User: The target is the ribosomal N-acetyltransferase YdaF: MEPTTLTTRRLLLRPFGPQDTYKVHAACQDPDIQRWTVIPSPYRLTDAELFIAKLAPAGWRDDSAYSFALVLPETGTLVGALSIDRRSRPGTYEVGYWSTKEHRGRGYVTEAVLGSARWAFSALRADRLEWRAEIGNLASRAVALRAGFRLEGDQRSGLLNKGVRRDAWTAALLPSDLGLPGAHPYLPERHAERPGTAPDSVR

The starting nanobody, numbered sequentially along the chain: DVQLVESGGGLVQPGGSLRLSCAASESGYFSKRLAWYRQGPGEQRELVAVITTANTAVYADSVKGRFTISRDNAKNMVYLLMSNLRPEDTAVYYCNRYGDGPWGQGTQVTVSS

Modelled complex:
């Protein structure tokens, strides 16, 4: 598809452009971004250049990944990045994100996740938006839960990051969770009553 | 740990061709975005080519039109076909998942002038 721009209350979610190269390079020097995401480590200027000039545009063109720069519209300040990645199962996408260190804790990424989810459920006709993160990535989980994702479980050895197998949390968001019409009929499992309190873990 | 094994390097004259191969020890490792990198003498490692999960290939400007990245997921392999080689292509070449992974020992490509 052609690259698109989304607007939220405080943010512009736009395609990456040449103006972002040095900002992305600088932001991705953060050890927390390198530790918790799958970006290259070390992250070089040439990684940012190829991503912005070629890889991100290719993802829009081939519908494999829709990457957005998260910016404050008044200043053009980059506060983070978000992608909606197409999965092999029809109607299924996955969200990934990071925020700049300076702009954490202000709800920007949560706002961007909600705006991009509404777009994915309408423009992409997504049935299901997935989230996963390595267990221990509390900041990413907090964003997903605030955006209304529902946890679905722990995956033992669910991620491979920098050559190491990691356990992962999984969650999903559906159009109905946001009060939106689905692209297809959905019949959730019916429950007669709630189960008792779980003894060991958050369900 | 996943082990990556690059092969197919060698000594070649300018204008020659080589086909690099990369294998991973873990099945399904190459179901992601895949990349080739190179490191020339005294240089930092640079990204050469990436292939998306939808098989769209992108290239650094220095190799565009001369190099071709491809994959075979059934064989758990990624390839780099290099043609019209130049002395400046002399480097150790590494495969990896884009944005991720361990580094192999690489494979040496030497283009003699």

Reply: All structures and binding outcomes here are computational estimates, and none has been measured.

User: Is the nanobody a worse binder after S31K+K32Y+A54G?

Reply: No, it is predicted to bind better, and this mutant becomes the baseline. In CDR1, K32Y removes a positive charge near the target's R87, plausibly easing repulsion, though neither K31 nor Y32 makes steady contact. In CDR2, A54 rested against the target's D62, whereas glycine only grazes D62 and S64. The binder's T56 also gains contact with the target's A58. No single swap can take the credit.

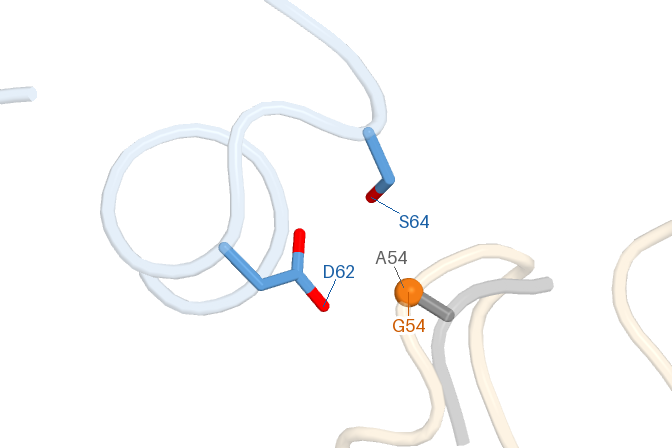
A54G beside the target's D62 and S64, with the old side chain gray, the new one orange and target residues blue. Throughout, dashed lines are the polar contacts of just the one model drawn; a bond that most other predictions lack is treated as absent in the text.

User: What's the effect of T56A on binding?

Reply: Negative, and strongly so in the prediction. This CDR2 threonine lies against the target's A58 and hydrogen-bonds to its D62. Alanine has no hydroxyl to offer, and the mutant cannot be placed reliably on the target.

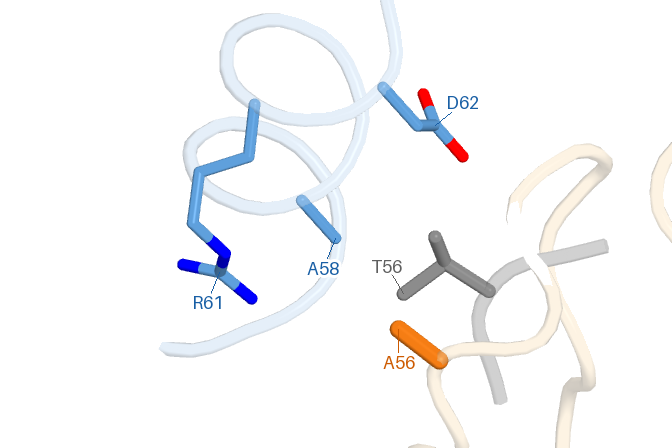
T56A with the target's A58, R61 and D62.

User: With A57G, what happens to binding?

Reply: Predicted binding increases, so A57G joins the baseline. Neither residue touches the target steadily, so contacts don't explain the gain. Glycine may help CDR2 adopt a favorable shape.

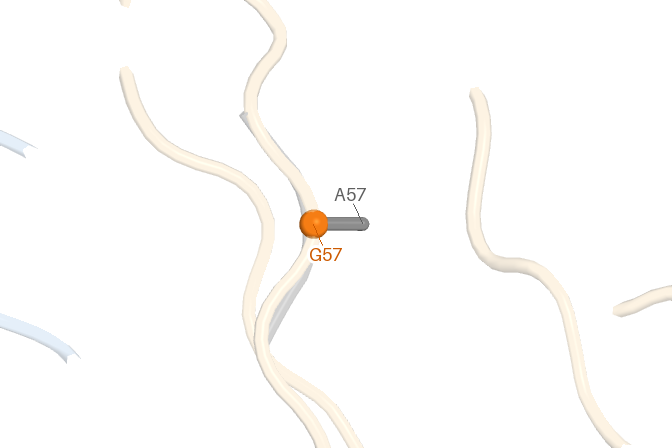
A57G, with no target residue close enough to be drawn.

User: Does N55R+Y98L+G99V make it a weaker binder?

Reply: Yes, much weaker in the model. Binder position 55 only brushes the target's D62, before and after. In CDR3, Y98 sat against the target's P40 and L55, while leucine makes only glancing contacts. V99 gains the target's V38, but the binder's R33 and T56 lose their packing on L55 and A58, and its D100 loses a hydrogen bond to K162's backbone. Losing the aromatic ring may contribute, but the swaps aren't separated.

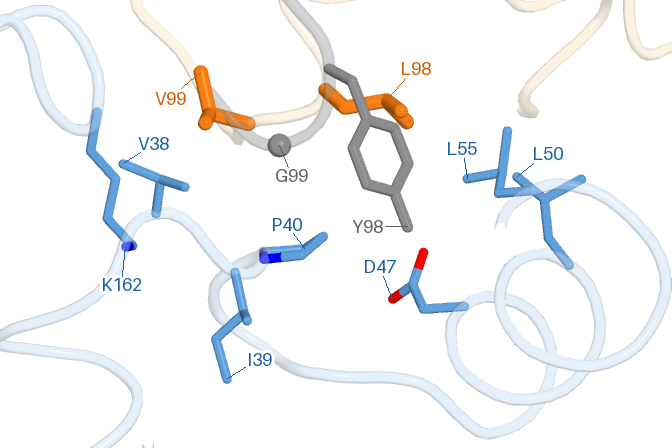
Y98L+G99V amid target residues including V38, P40, L50, L55 and K162.

User: If we introduced Y98Q, should we expect an improvement?

Reply: No, expect a large decline. Glutamine gives up the target's P40 and hardly reaches its V38 and L55, and the binder's T56 slips off A58. This nonpolar patch probably suits a broad ring better than a flexible polar chain.

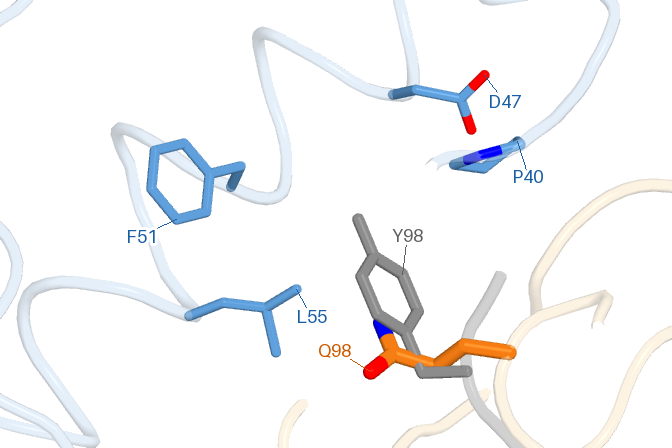
Y98Q with the target's P40, D47, F51 and L55.

User: Would Y32K+G54S+G101V help or hurt the interaction?

Reply: Hurt, badly, according to the prediction. S54 adds hydrogen bonds to the target's R86 and D62 backbone, and V101 adds contact with its K162 while keeping a backbone bond to G163. However, K32 again puts like charge near the target's R87, and the binder's T56 shifts its packing from A58 to D62. Repulsion is one possible cause, and extra contacts evidently don't guarantee a gain.

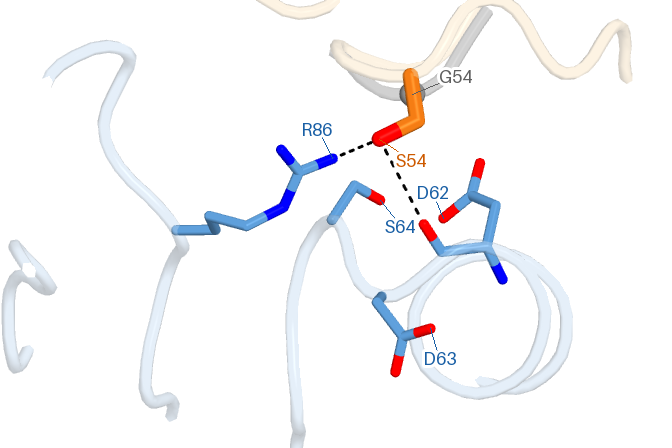
G54S with the target's D62, D63, S64 and R86.

User: Is it a worse binder than the baseline after R33T?

Reply: Yes, it is predicted to bind worse. R33 in CDR1 leans on the target's L55, presumably using its long hydrocarbon stem. Threonine makes no steady contact and is probably too short.

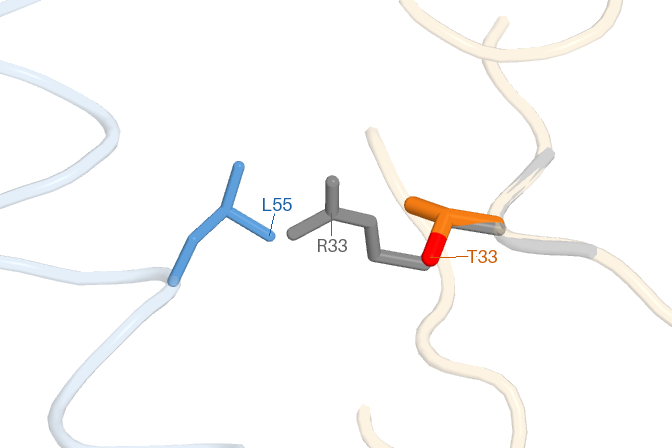
R33T beside the target's L55.

User: What's the effect of T56Y?

Reply: Negative, by a wide predicted margin. No dependable binding arrangement emerges. Tyrosine has a hydroxyl, but at the end of a bulky ring, so it probably can't reproduce threonine's close fit to the target's A58 and D62.

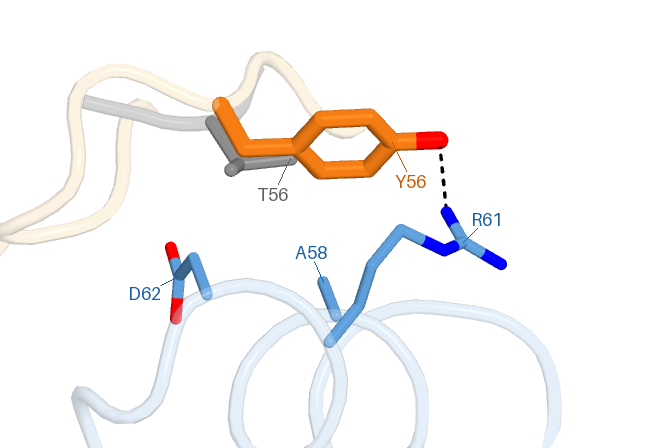
T56Y with the target's A58, R61 and D62.

User: What happens to binding with P102W?

Reply: Predicted binding stays put, and the baseline keeps proline. P102 in CDR3 touches the target's L160 and G163, while tryptophan retains only G163. The position seems to tolerate bulk without profiting from it.

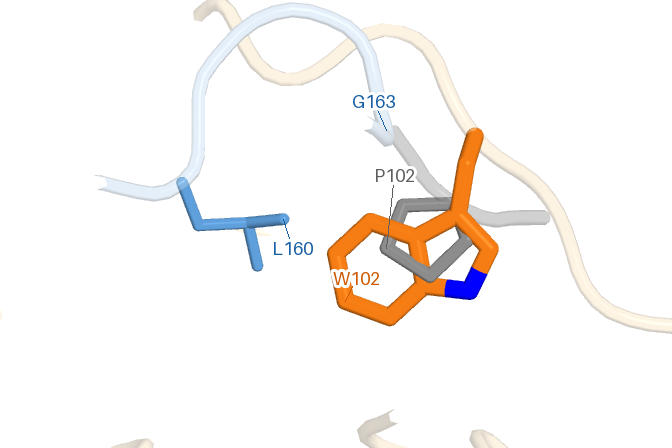
P102W with the target's L160 and G163.

User: Does T52I+G54L+R97S weaken binding?

Reply: Yes, the prediction is far weaker, with no trustworthy placement on the target. I52 cannot make threonine's hydrogen bond to the target's D62, L54 adds bulk nearby, and S97 removes the arginine that held the target's L160 by packing and a backbone hydrogen bond. Any of these could matter.

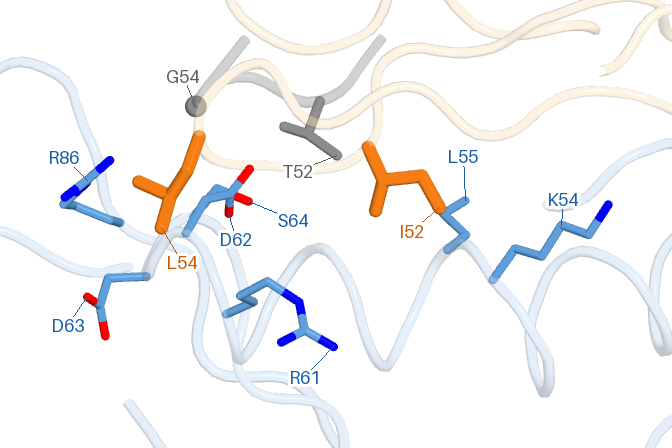
T52I+G54L laid onto the earlier design's pose, near target residues including D62, S64 and R86.

User: Should we expect T52I alone to improve the binder?

Reply: No, expect a steep decline. Again the model finds no convincing pose, so this CDR2 swap suffices for a loss like the triple mutant's. Isoleucine is branched like threonine but larger and nonpolar, which suggests that the target's D62 needs a small hydrogen-bonding partner here.

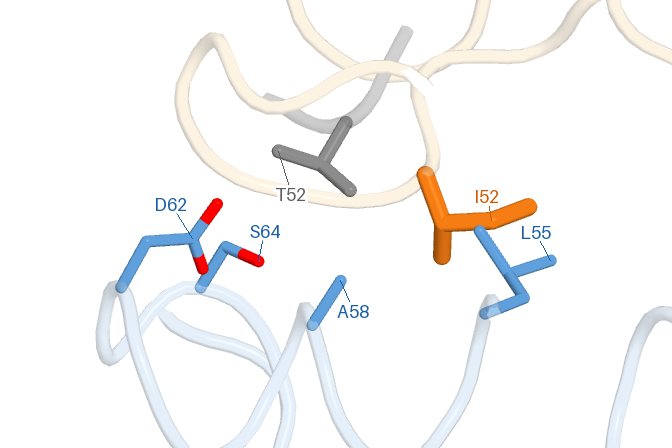
T52I laid onto the earlier design's pose, with the target's L55, A58, D62 and S64.

User: Would Y98F help or hurt?

Reply: Hurt, in the prediction, though less than glutamine does. Phenylalanine keeps the target's L55 but trades P40 for L50. The ring seems to supply part of tyrosine's value. The hydroxyl may help position it, although no hydrogen bond from it is evident.

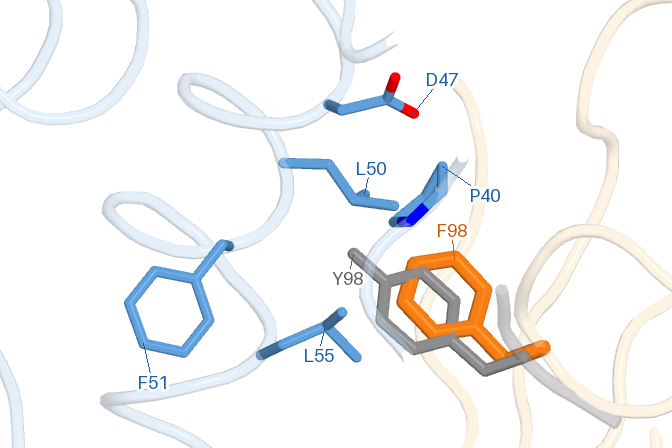
Y98F with the target's P40, D47, L50, F51 and L55.

User: Is the nanobody a worse binder after R33P+G54A+G57A?

Reply: Yes, it is modelled as far worse, and its position on the target becomes uncertain. The mutant removes the arginine resting on the target's L55 and reverts both CDR2 glycines. Proline could also distort the backbone, but the blame can't be divided.

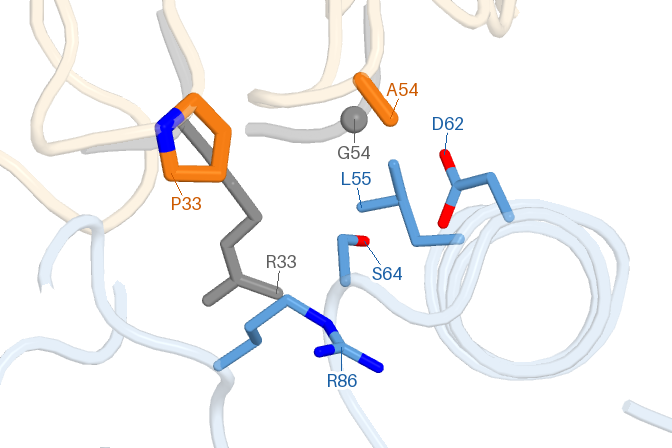
G54A+R33P with the target's L55, D62, S64 and R86.

User: What's the effect of G54H?

Reply: Negative, as computed. Histidine presses against the target's D62, S64 and R86, which glycine only skims, yet the binder's T56 loses contact with A58. Filling this space may nudge CDR2 out of its preferred position.

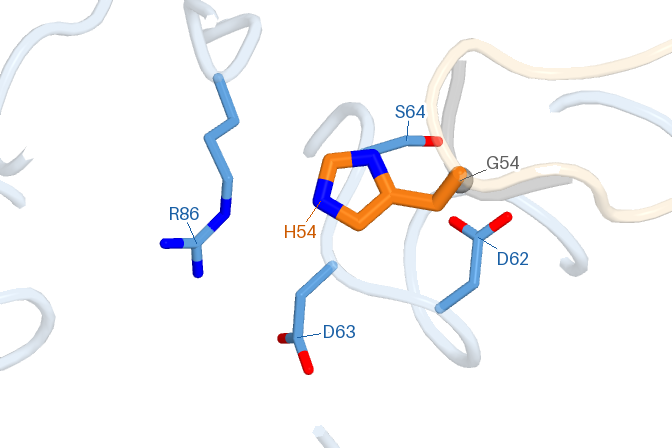
G54H with the target's D62, D63, S64 and R86.

User: And with T56K, what happens to binding?

Reply: Predicted binding decreases sharply, leaving no reliable pose. Lysine could in principle pair with the target's D62, but it fares poorly, as alanine and tyrosine do. The site seems to need threonine's compact shape and hydroxyl to engage the target's A58 and D62 together.

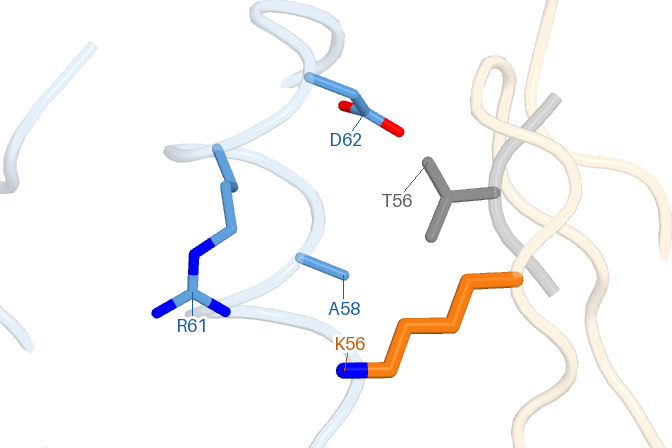
T56K with the target's A58, R61 and D62.

User: Does R97L make it a weaker binder?

Reply: No, predicted binding is essentially unchanged, and the baseline stands. Leucine in CDR3 still rests on the target's L160 but loses arginine's hydrogen bond to its backbone. The binder's Y32 gains contact with L160, while its R33 leaves L55. The hydrogen bond looks dispensable, or these shifts offset its loss.

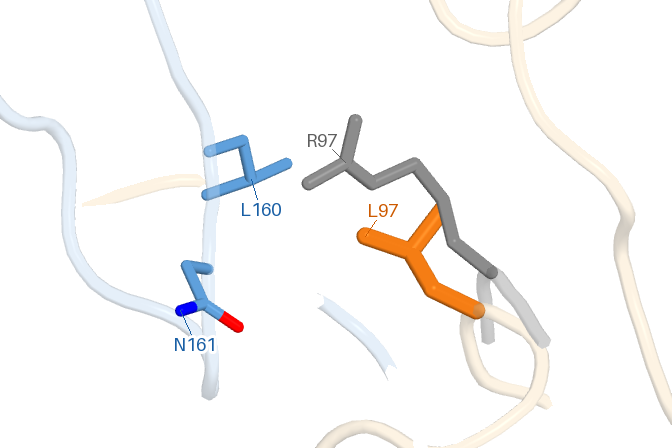
R97L with the target's L160 and N161.

User: If we introduced G101S, should we expect an improvement?

Reply: No, expect no meaningful change, so glycine stays. Both residues form a backbone-to-backbone hydrogen bond from CDR3 to the target's G163, which a small side chain apparently leaves undisturbed.

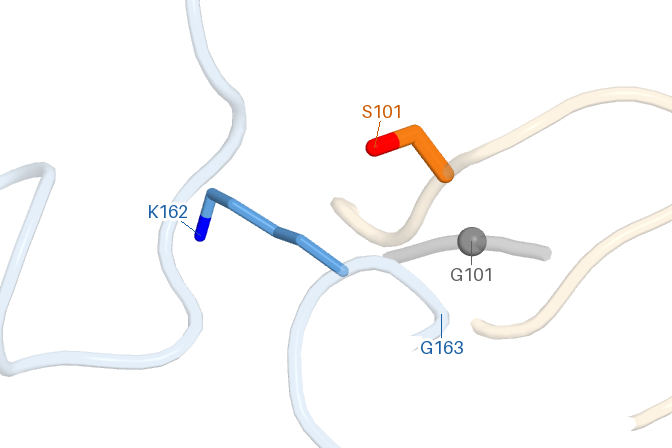
G101S with the target's K162 and G163.

User: Which design comes out best, and what does this target want?

Reply: The best carries S31K+K32Y+A54G+A57G. It is predicted to bind far better than the start, with moderate confidence in the modelled interface.

Its sequence is: DVQLVESGGGLVQPGGSLRLSCAASESGYFKYRLAWYRQGPGEQRELVAVITTGNTGVYADSVKGRFTISRDNAKNMVYLLMSNLRPEDTAVYYCNRYGDGPWGQGTQVTVSS

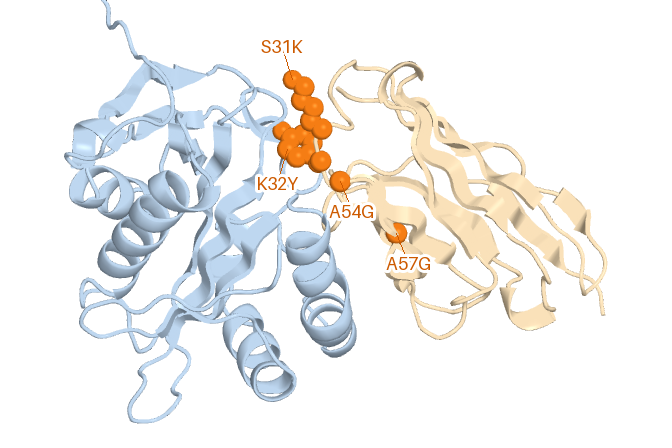
The final complex, with the target pale blue, the binder pale orange and side chains that differ from the start as orange spheres.

The predictions most clearly favor the binder's T52 and T56, compact hydrogen-bond donors to the target's D62. Around the target's L55, they favor the binder's Y98, whose ring also reaches P40, and the long R33. They prefer glycine at binder position 57 and, less certainly, at 54.

Along the target's L160 to G163 loop, CDR3 relies on packing and backbone hydrogen bonds, and tolerates L97, S101 or W102 individually. The binder's E26 and D61 form salt bridges with the target's R165 and K54, respectively, though neither is tested by a swap.

The predictions argue against replacing either threonine, losing the tyrosine at 98, shortening R33 or crowding binder position 54. More tentatively, they favor keeping positive charge off binder position 32, near the target's R87.